# A nanobody on the helical face of a Gemmatimonas four helix bundle protein

This site on a four helix bundle protein from Gemmatimonas posed a problem of mixed chemistry. A phenylalanine and a tyrosine lay among serines, arginines and glutamates, so a binder had to cover aromatic rings while supplying partners for any polar groups it shielded from water.

Target sequence: MQDPANIQAWHRAIELAVRVHRITRSIRRAEAPGLASQLRRAVGSIPTNIAEGVGQPTAADCARFLSYAISSAFEVESHLVLAEKLGLRLPGIGDAIDETRQVRRMTYGLRQHFVRKAADEKAAAKGKEASRPSDLPPPP

Starting nanobody (VHH): QVQLVESGGGLVQVGGSLRLSCVVSGSIFGIYVVGWYRQAPGKRREMVADIAHNGNAHYAGSVKGRFTISRDNAKKTSYLQMNNVKPEDTGVYYCRLNFFGGYWGQGTQVTVSS

Structure prediction before any mutation:
Amino acid sequence: MQDPANIQAWHRAIELAVRVHRITRSIRRAEAPGLASQLRRAVGSIPTNIAEGVGQPTAADCARFLSYAISSAFEVESHLVLAEKLGLRLPGIGDAIDETRQVRRMTYGLRQHFVRKAADEKAAAKGKEASRPSDLPPPP
Amino acid sequence: QVQLVESGGGLVQVGGSLRLSCVVSGSIFGIYVVGWYRQAPGKRREMVADIAHNGNAHYAGSVKGRFTISRDNAKKTSYLQMNNVKPEDTGVYYCRLNFFGGYWGQGTQVTVSS
């Protein structure tokens, strides 16, 4: 069963991808060669890696794919901020930057959940090993 | 219809090098994570390395420093450079694309001999 936070992060990442794709239609190739294609690749990978992450059988693997999604979100933010600083007139770019940051923060929180879960699972496994009978007699 | 085809496997001496390739056919590659996995006889398939669209990579501890994963998005290809190979690197190597829950290649055999 999917966690509500997983669903929200994925949905917002999808909506961000649509919004950024719309923005890229206004980027003229001559003004910013390669920027539109780089943006579309980076923003598309965010929801893809969130979906992959939350489907993993181990918490450590979940965290790995969420780390890829977070890296892609930083990449999207960098490209959008660069476009803004270059003076490209892209309607909605400020809102897209803000939404990218929020998706990144939400995905980071989700990743930290799985990092803690992986650590707890590791600690629990150590506790089971440490509690195996040693040379001490069992309690009465 | 997405197909992944691994190549470059074979016999390699301990301490030697081998380069595996995974070519992805179909219309979709550029936003997906490509992973290399291996399965030794009698063992479960394990992750070896994977690489995101932008080149960010992750390695299993057992291969870090010896293997290098790369990708060429224009050619829809991932490479696994295996250096300083060890007997425990023997197995069938599979590539995987994280498209719709995962697509797998059919595998290429790597055998490390002393």
């Amino acid at each position: 069963m999917q966690d509500p936070a997983n669903i929200q992060a994925w949905h917002r990442a999808i909506e961000l991808a649509v919004r950024v794709h719309r923005i890229t239609r206004s980027i003229r190739r001559a003004e910013a060669p390669g920027l539109a294609s780089q943006l579309r690749r980076a923003v598309g990978s965010i929801p893809t890696n969130i979906a992959e992450g939350v489907g993993q059988p181990t918490a450590a693997d979940c965290a790995r794919f969420l780390s890829y999604a977070i890296s892609s979100a930083f990449e999207v933010e960098s490209h959008l901020v660069l476009a803004e600083k270059l003076g490209l007139r892209l309607p909605g770019i400020g809102d897209a930057i803000d939404e990218t940051r929020q998706v990144r923060r939400m995905t980071y929180g989700l990743r930290q959940h799985f990092v803690r879960k992986a650590a707890d699972e590791k600690a629990a496994a150590k506790g089971k090993e440490a509690s195996r009978p040693s040379d001490l007699p069992p309690p009465p | 219809q997405v197909q992944l085809v691994e190549s470059g496997g074979g016999l390699v001496q301990v301490g030697g090098s081998l380069r595996l390739s995974c070519v992805v056919s179909g219309s979709i590659f550029g936003i997906y994570v490509v992973g290399w996995y291996r399965q030794a006889p009698g063992k479960r398939r394990e992750m070896v390395a994977d690489i995101a669209h932008n080149g960010n990579a992750h390695y299993a501890g057992s291969v870090k420093g010896r293997f290098t994963i790369s990708r060429d998005n224009a050619k829809k290809t991932s490479y696994l450079q295996m250096n300083n190979v060890k007997p425990e690197d023997t197995g069938v190597y599979y590539c995987r694309l994280n498209f719709f829950g995962g697509y797998w290649g059919q595998g290429t055999q790597v055998t490390v001999s002393s």

All structures and binding effects here were computed, and none was tested by experiment. Numbering is sequential along each chain and follows no antibody scheme.

In the starting model, the binder's CDR1 lay along the target from Arg41 to Thr48 and reached Phe65 and Tyr68. CDR2 spanned target Arg64 to Glu75, and CDR3 met target Asn49 and Glu52. Each design was compared with the template, meaning the best design up to that point.

## CDR2 and CDR3 on the helical face

The predicted binding call for A52E/N56E was a large loss. In the template, binder Ala52 and Asn56 rested against target Tyr68, and Asn56 hydrogen-bonded to target Ser71. The variant could not be placed reliably, so it is only an inference that carboxylates were costly to bury beside the ring.

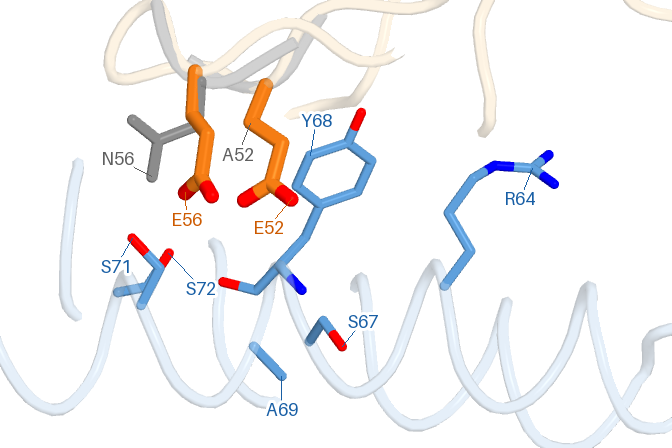
A52E/N56E overlaid on the template's pose near target Tyr68 and Ser71, with old side chains gray, new ones orange and target residues blue. Each close-up shows one of several predicted models, with close polar atoms joined by dashes; the text counts only contacts that most of the models share.

With F99R, predicted affinity rose sharply, and this design became the template. Neither phenylalanine nor arginine at this CDR3 position made a lasting contact with the target, so the contacts did not explain the gain.

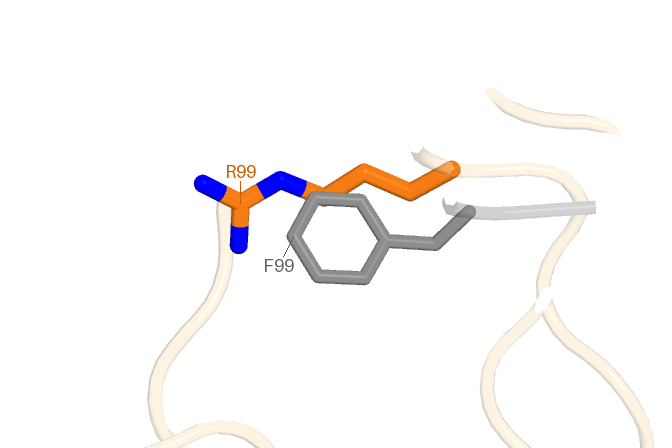
F99R, with no target residue near enough to be drawn.

The G30K/D50M design was expected to bind far more weakly than the template. Binder Asp50 had formed a salt bridge with target Arg64 and hydrogen-bonded to Tyr68, while binder Gly30 only grazed target Arg41. No dependable pose emerged. Methionine could not supply the negative charge, and lysine may have been repelled by Arg41, but the effects were not separated.

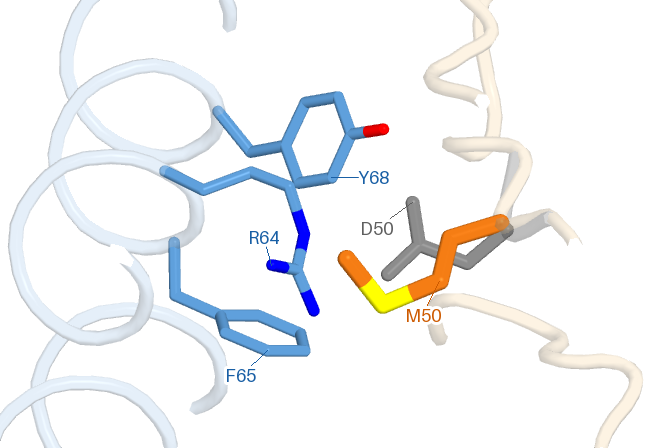
D50M overlaid on the template's pose beside target Arg64, Phe65 and Tyr68.

## CDR1 along target Arg41 to Thr48

For G30S, the computed binding call was essentially no change, and the template was kept. The serine settled against target Arg41, and binder Ile31 exchanged packing on target Ser45 for a backbone hydrogen bond to it. Binder Asn98, however, lost its hydrogen bond to target Asn49, so the changes may have cancelled.

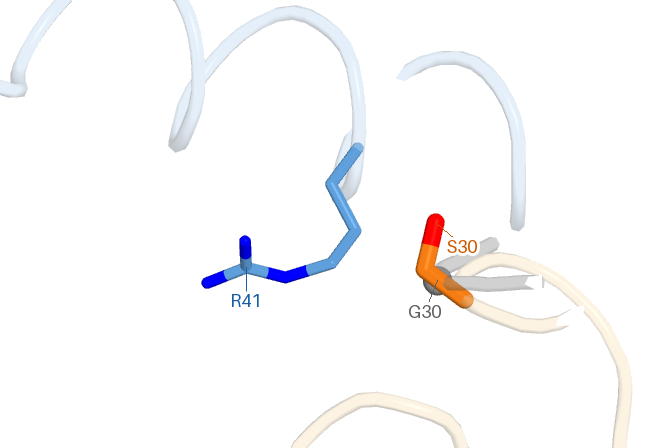
G30S beside target Arg41.

With G30W/Y32L, modelled affinity fell steeply. Binder Tyr32 had lain against target Thr48, and the variant had no trustworthy placement. Tryptophan may have been too bulky near target Arg41, where serine had fitted, or leucine may have been a poor substitute for the flat tyrosine ring.

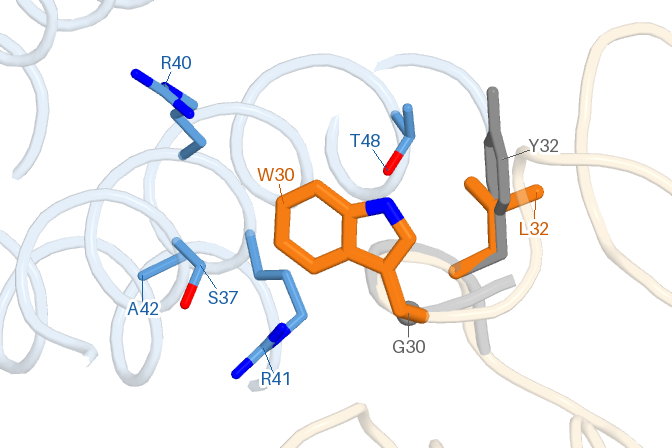
G30W/Y32L overlaid on the template's pose near target Arg40, Arg41 and Thr48.

The I31N/H53M design was predicted to bind much more weakly than the template. Binder Ile31 had covered target Arg41, Gly44 and Ser45, and binder His53 had hydrogen-bonded to target Ser45 and Glu75. The model gave no convincing complex. Making a nonpolar contact polar and removing a hydrogen-bonding ring were both plausible causes.

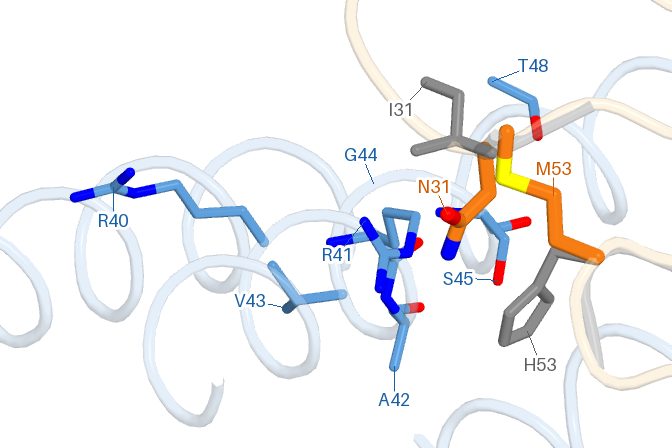
I31N/H53M overlaid on the template's pose near target Arg41, Ala42, Gly44 and Ser45.

## Around target Phe65, Tyr68 and Ser71

The predicted call for G30S/N98F was a gain in binding, and both replacements entered the template. Binder Phe98 gave up the asparagine's hydrogen bond to target Asn49, stayed against Glu52 and reached Phe65, while binder Ser30 again met target Arg41. Backbone hydrogen bonds appeared from binder Ile31 to target Ser45 and Thr48 and from binder Phe100 to target Glu52, although binder Arg96 lost its salt bridge to that glutamate. Because G30S alone had been neutral, N98F probably made the difference, perhaps through contact between the aromatic rings.

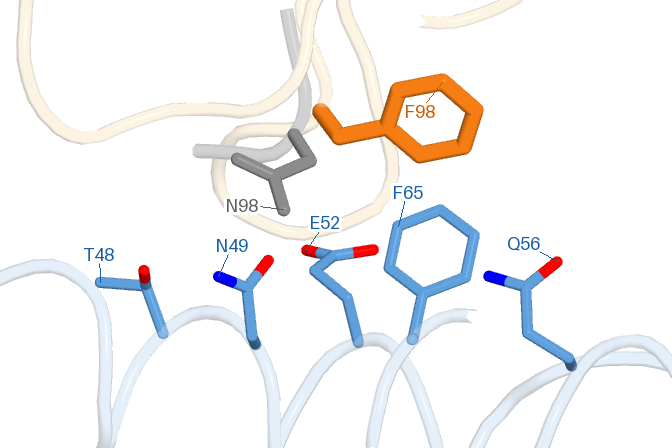
N98F among target Asn49, Glu52 and Phe65.

With I31A/H58F, computed affinity fell. Binder Ala31 only brushed target Ser45, losing the isoleucine's packing on Arg41, Gly44 and Thr48, and binder Ser30 and His53 also lost contacts with that stretch. Binder Phe58 kept the histidine's contacts and added packing on target Tyr68. The pattern suggested that the shortened side chain at 31 was responsible, though neither replacement was tried alone.

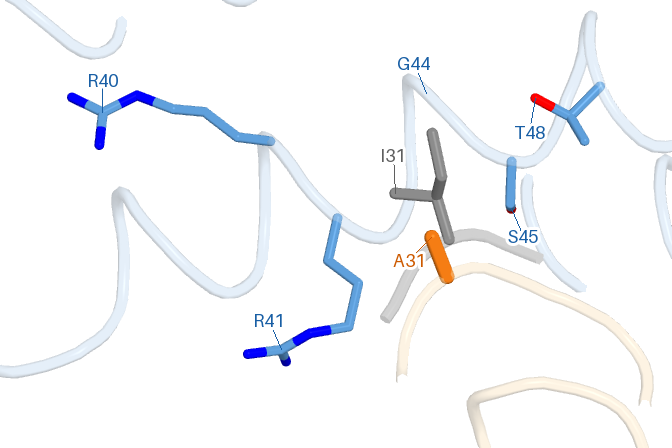
I31A facing target Arg41, Gly44, Ser45 and Thr48.

The N54Y design was expected to bind far less tightly than the template. Binder Asn54 had hydrogen-bonded to target Ser71 and Glu75, whereas tyrosine made only glancing contact with Glu75. Binder His53 also lost its packing on target Ser72, and binder Asn56 let go of target Tyr68 and Ser71. The large ring apparently unsettled a polar network that suited a compact amide.

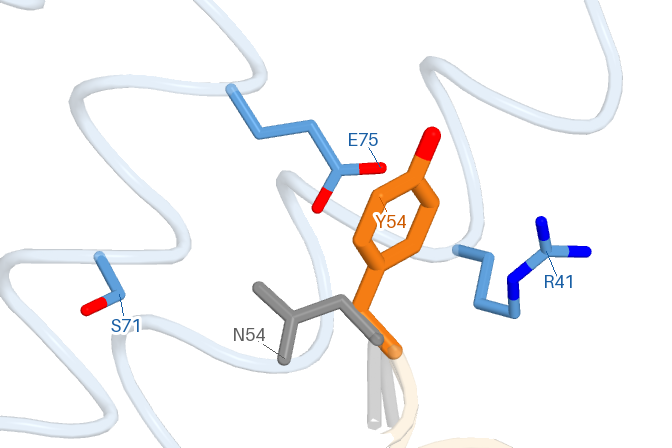
N54Y near target Arg41, Ser71 and Glu75.

For A52W/F98L, the modelled binding call was a heavy loss. Binder Ala52 had sat against target Tyr68, and binder Phe98 against target Glu52 and Phe65. Without a reliable pose the cause stayed open: tryptophan may have crowded the tyrosine, or leucine may have covered Phe65 less well.

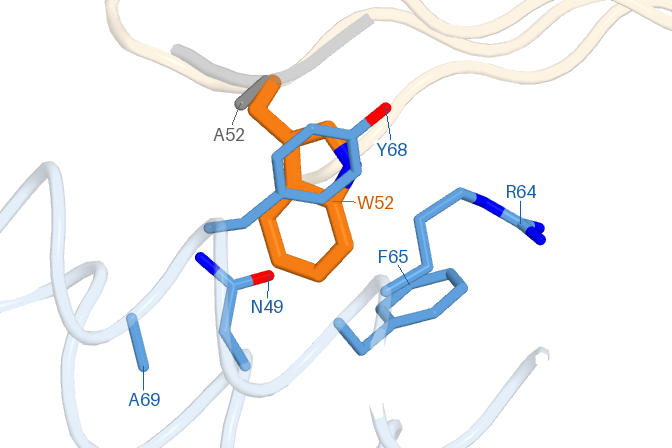
A52W overlaid on the template's pose near target Asn49, Phe65 and Tyr68.

With A52N/F100G, predicted affinity stayed about where it was, and neither replacement was kept. Binder Asn52 still lay against target Tyr68 and added hydrogen bonds to its backbone and to Asn49 and Ser72. Bonds from binder Ile31 to target Ser45 and from binder Asn54 to target Ser71 disappeared, possibly offsetting these. Binder Gly100 retained the backbone bond to target Glu52, which needed no side chain.

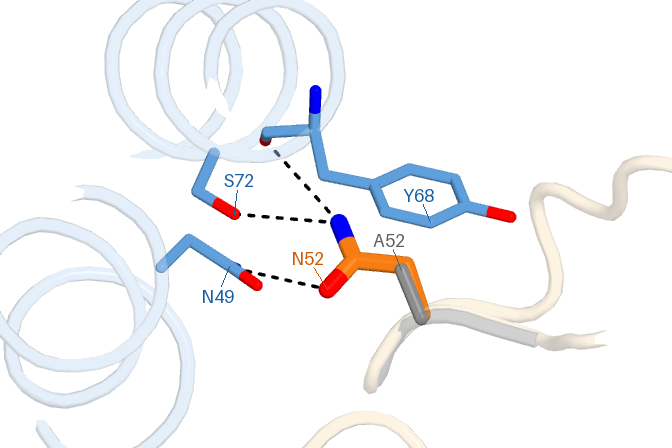
A52N among target Asn49, Tyr68 and Ser72.

The I31L/I51P design was predicted to hold the target far more weakly than the template did. Binder Ile31 had fitted against target Arg41, Gly44 and Thr48, while binder Ile51 scarcely reached target Tyr68. The variant's placement was uncertain. Proline may have distorted the backbone between binder Asp50 and Ala52, or leucine's different branching may have spoiled the fit to the helix.

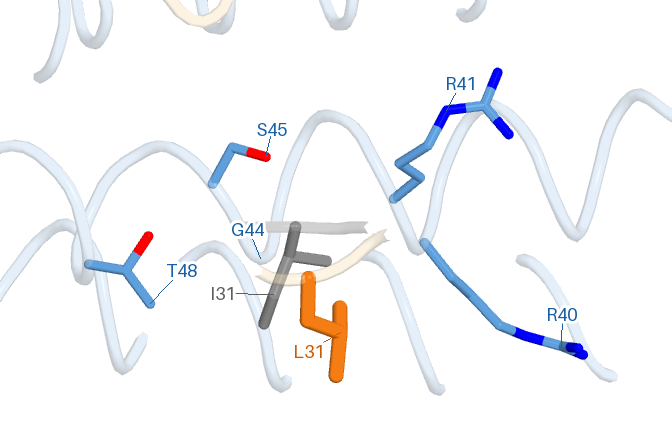
I31L overlaid on the template's pose near target Arg41, Gly44, Ser45 and Thr48.

The computed call for N56D/A57S was a large loss of binding. Binder Asp56 preserved the contacts with target Tyr68 and Ser71, and position 57 remained marginal, but binder Asn54 lost its hydrogen bond to target Glu75. A new negative charge near that glutamate may have been unfavorable, although the contacts hardly accounted for so large a drop.

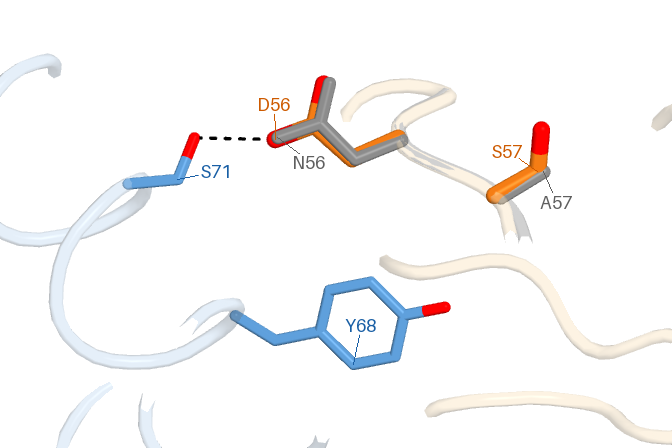
N56D/A57S beside target Tyr68 and Ser71.

## From target Asn49 and Glu52 across to Arg64

With V33I/F100L, modelled affinity rose, and the pair was carried into the template. Binder Ile33, longer than valine by a carbon, stayed against target Phe65 and Tyr68 and also reached Asn49. Binder Leu100 kept the backbone bond to target Glu52, while binder Ile31 traded its backbone bonds to target Ser45 and Thr48 for packing on Ser45. Fuller packing at 33 was a plausible reason, but its share of the gain was not isolated.

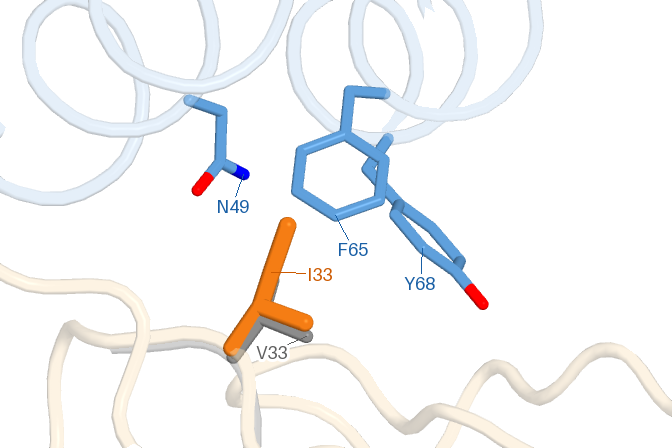
V33I among target Asn49, Phe65 and Tyr68.

The R96K design was expected to bind about as tightly as the template, which was retained. Binder Arg96 had already lost its salt bridge to target Glu52, and lysine found no regular partner either. The replacement conserved the charge and had no steady contact to disturb.

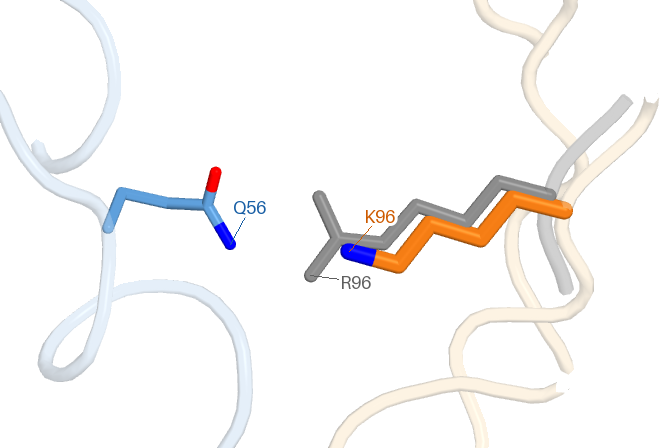
R96K near target Gln56.

For Y32N/D50E, the predicted binding call was a severe loss. Binder Tyr32 had covered target Thr48, and binder Asp50 had engaged target Arg64 and Tyr68. No credible pose was found. Glutamate kept the charge but may have carried it too far for the same bonds, and asparagine offered less packing surface than tyrosine.

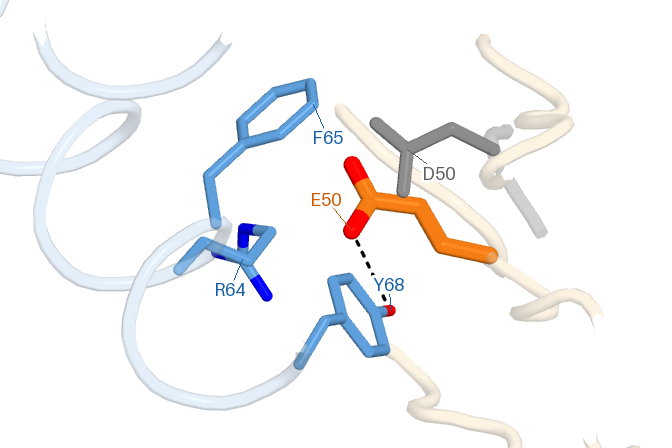
D50E overlaid on the template's pose beside target Arg64, Phe65 and Tyr68.

With I33P/I51T, computed affinity declined. Binder Pro33 held on to target Phe65 but lost Asn49 and Tyr68, and binder Thr51 stayed at the fringe of Tyr68. Binder Ile31 regained its backbone bonds to target Ser45 and Thr48 without rescuing the design. Reduced packing at 33 fitted the result, though an effect of Thr51 within the binder could not be excluded.

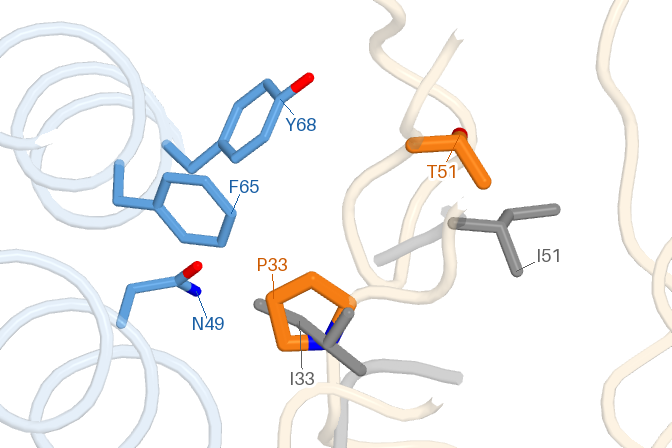
I33P/I51T near target Asn49, Phe65 and Tyr68.

## The interface as a whole

The best design overall was the template reached with V33I/F100L. It carried G30S/V33I/N98F/F99R/F100L, had a confidently modelled interface and was predicted to bind far better than the starting nanobody.

Final sequence: QVQLVESGGGLVQVGGSLRLSCVVSGSIFSIYIVGWYRQAPGKRREMVADIAHNGNAHYAGSVKGRFTISRDNAKKTSYLQMNNVKPEDTGVYYCRLFRLGGYWGQGTQVTVSS

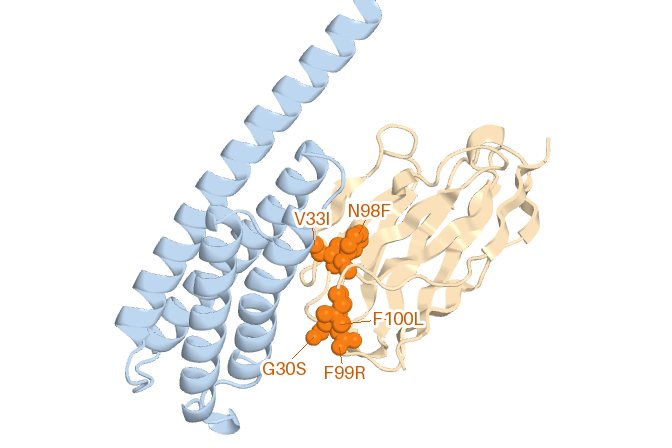
The whole final complex, with the target pale blue, the binder pale orange and side chains that differ from the start as orange spheres.

The predictions favored nonpolar cover for the target's aromatic patch, with binder Ile33 against Phe65 and Tyr68 and binder Phe98 against Phe65. Along target Arg41 to Thr48, they favored keeping binder Ile31 and Tyr32, with glycine or serine at 30. Binder position 100 bonded to target Glu52 through its backbone and accepted varied side chains. Arginine was strongly preferred to phenylalanine at binder position 99, for reasons the contacts did not reveal.

In the binder's CDR2, the predictions favored the original polar set: Asp50 for target Arg64 and Tyr68, His53 for Ser45 and Glu75, and the neutral amides Asn54 and Asn56 for Glu75 and Ser71. Alanine or asparagine fitted at binder position 52. They disfavored designs with bulky rings at binder positions 30, 52 or 54, acids at 52 or 56, prolines at 33 or 51, or any of the tested replacements at 31, 32, 50 and 53. Of these warnings, only the one against Tyr54 rested on a single replacement, and the rest came from pairs.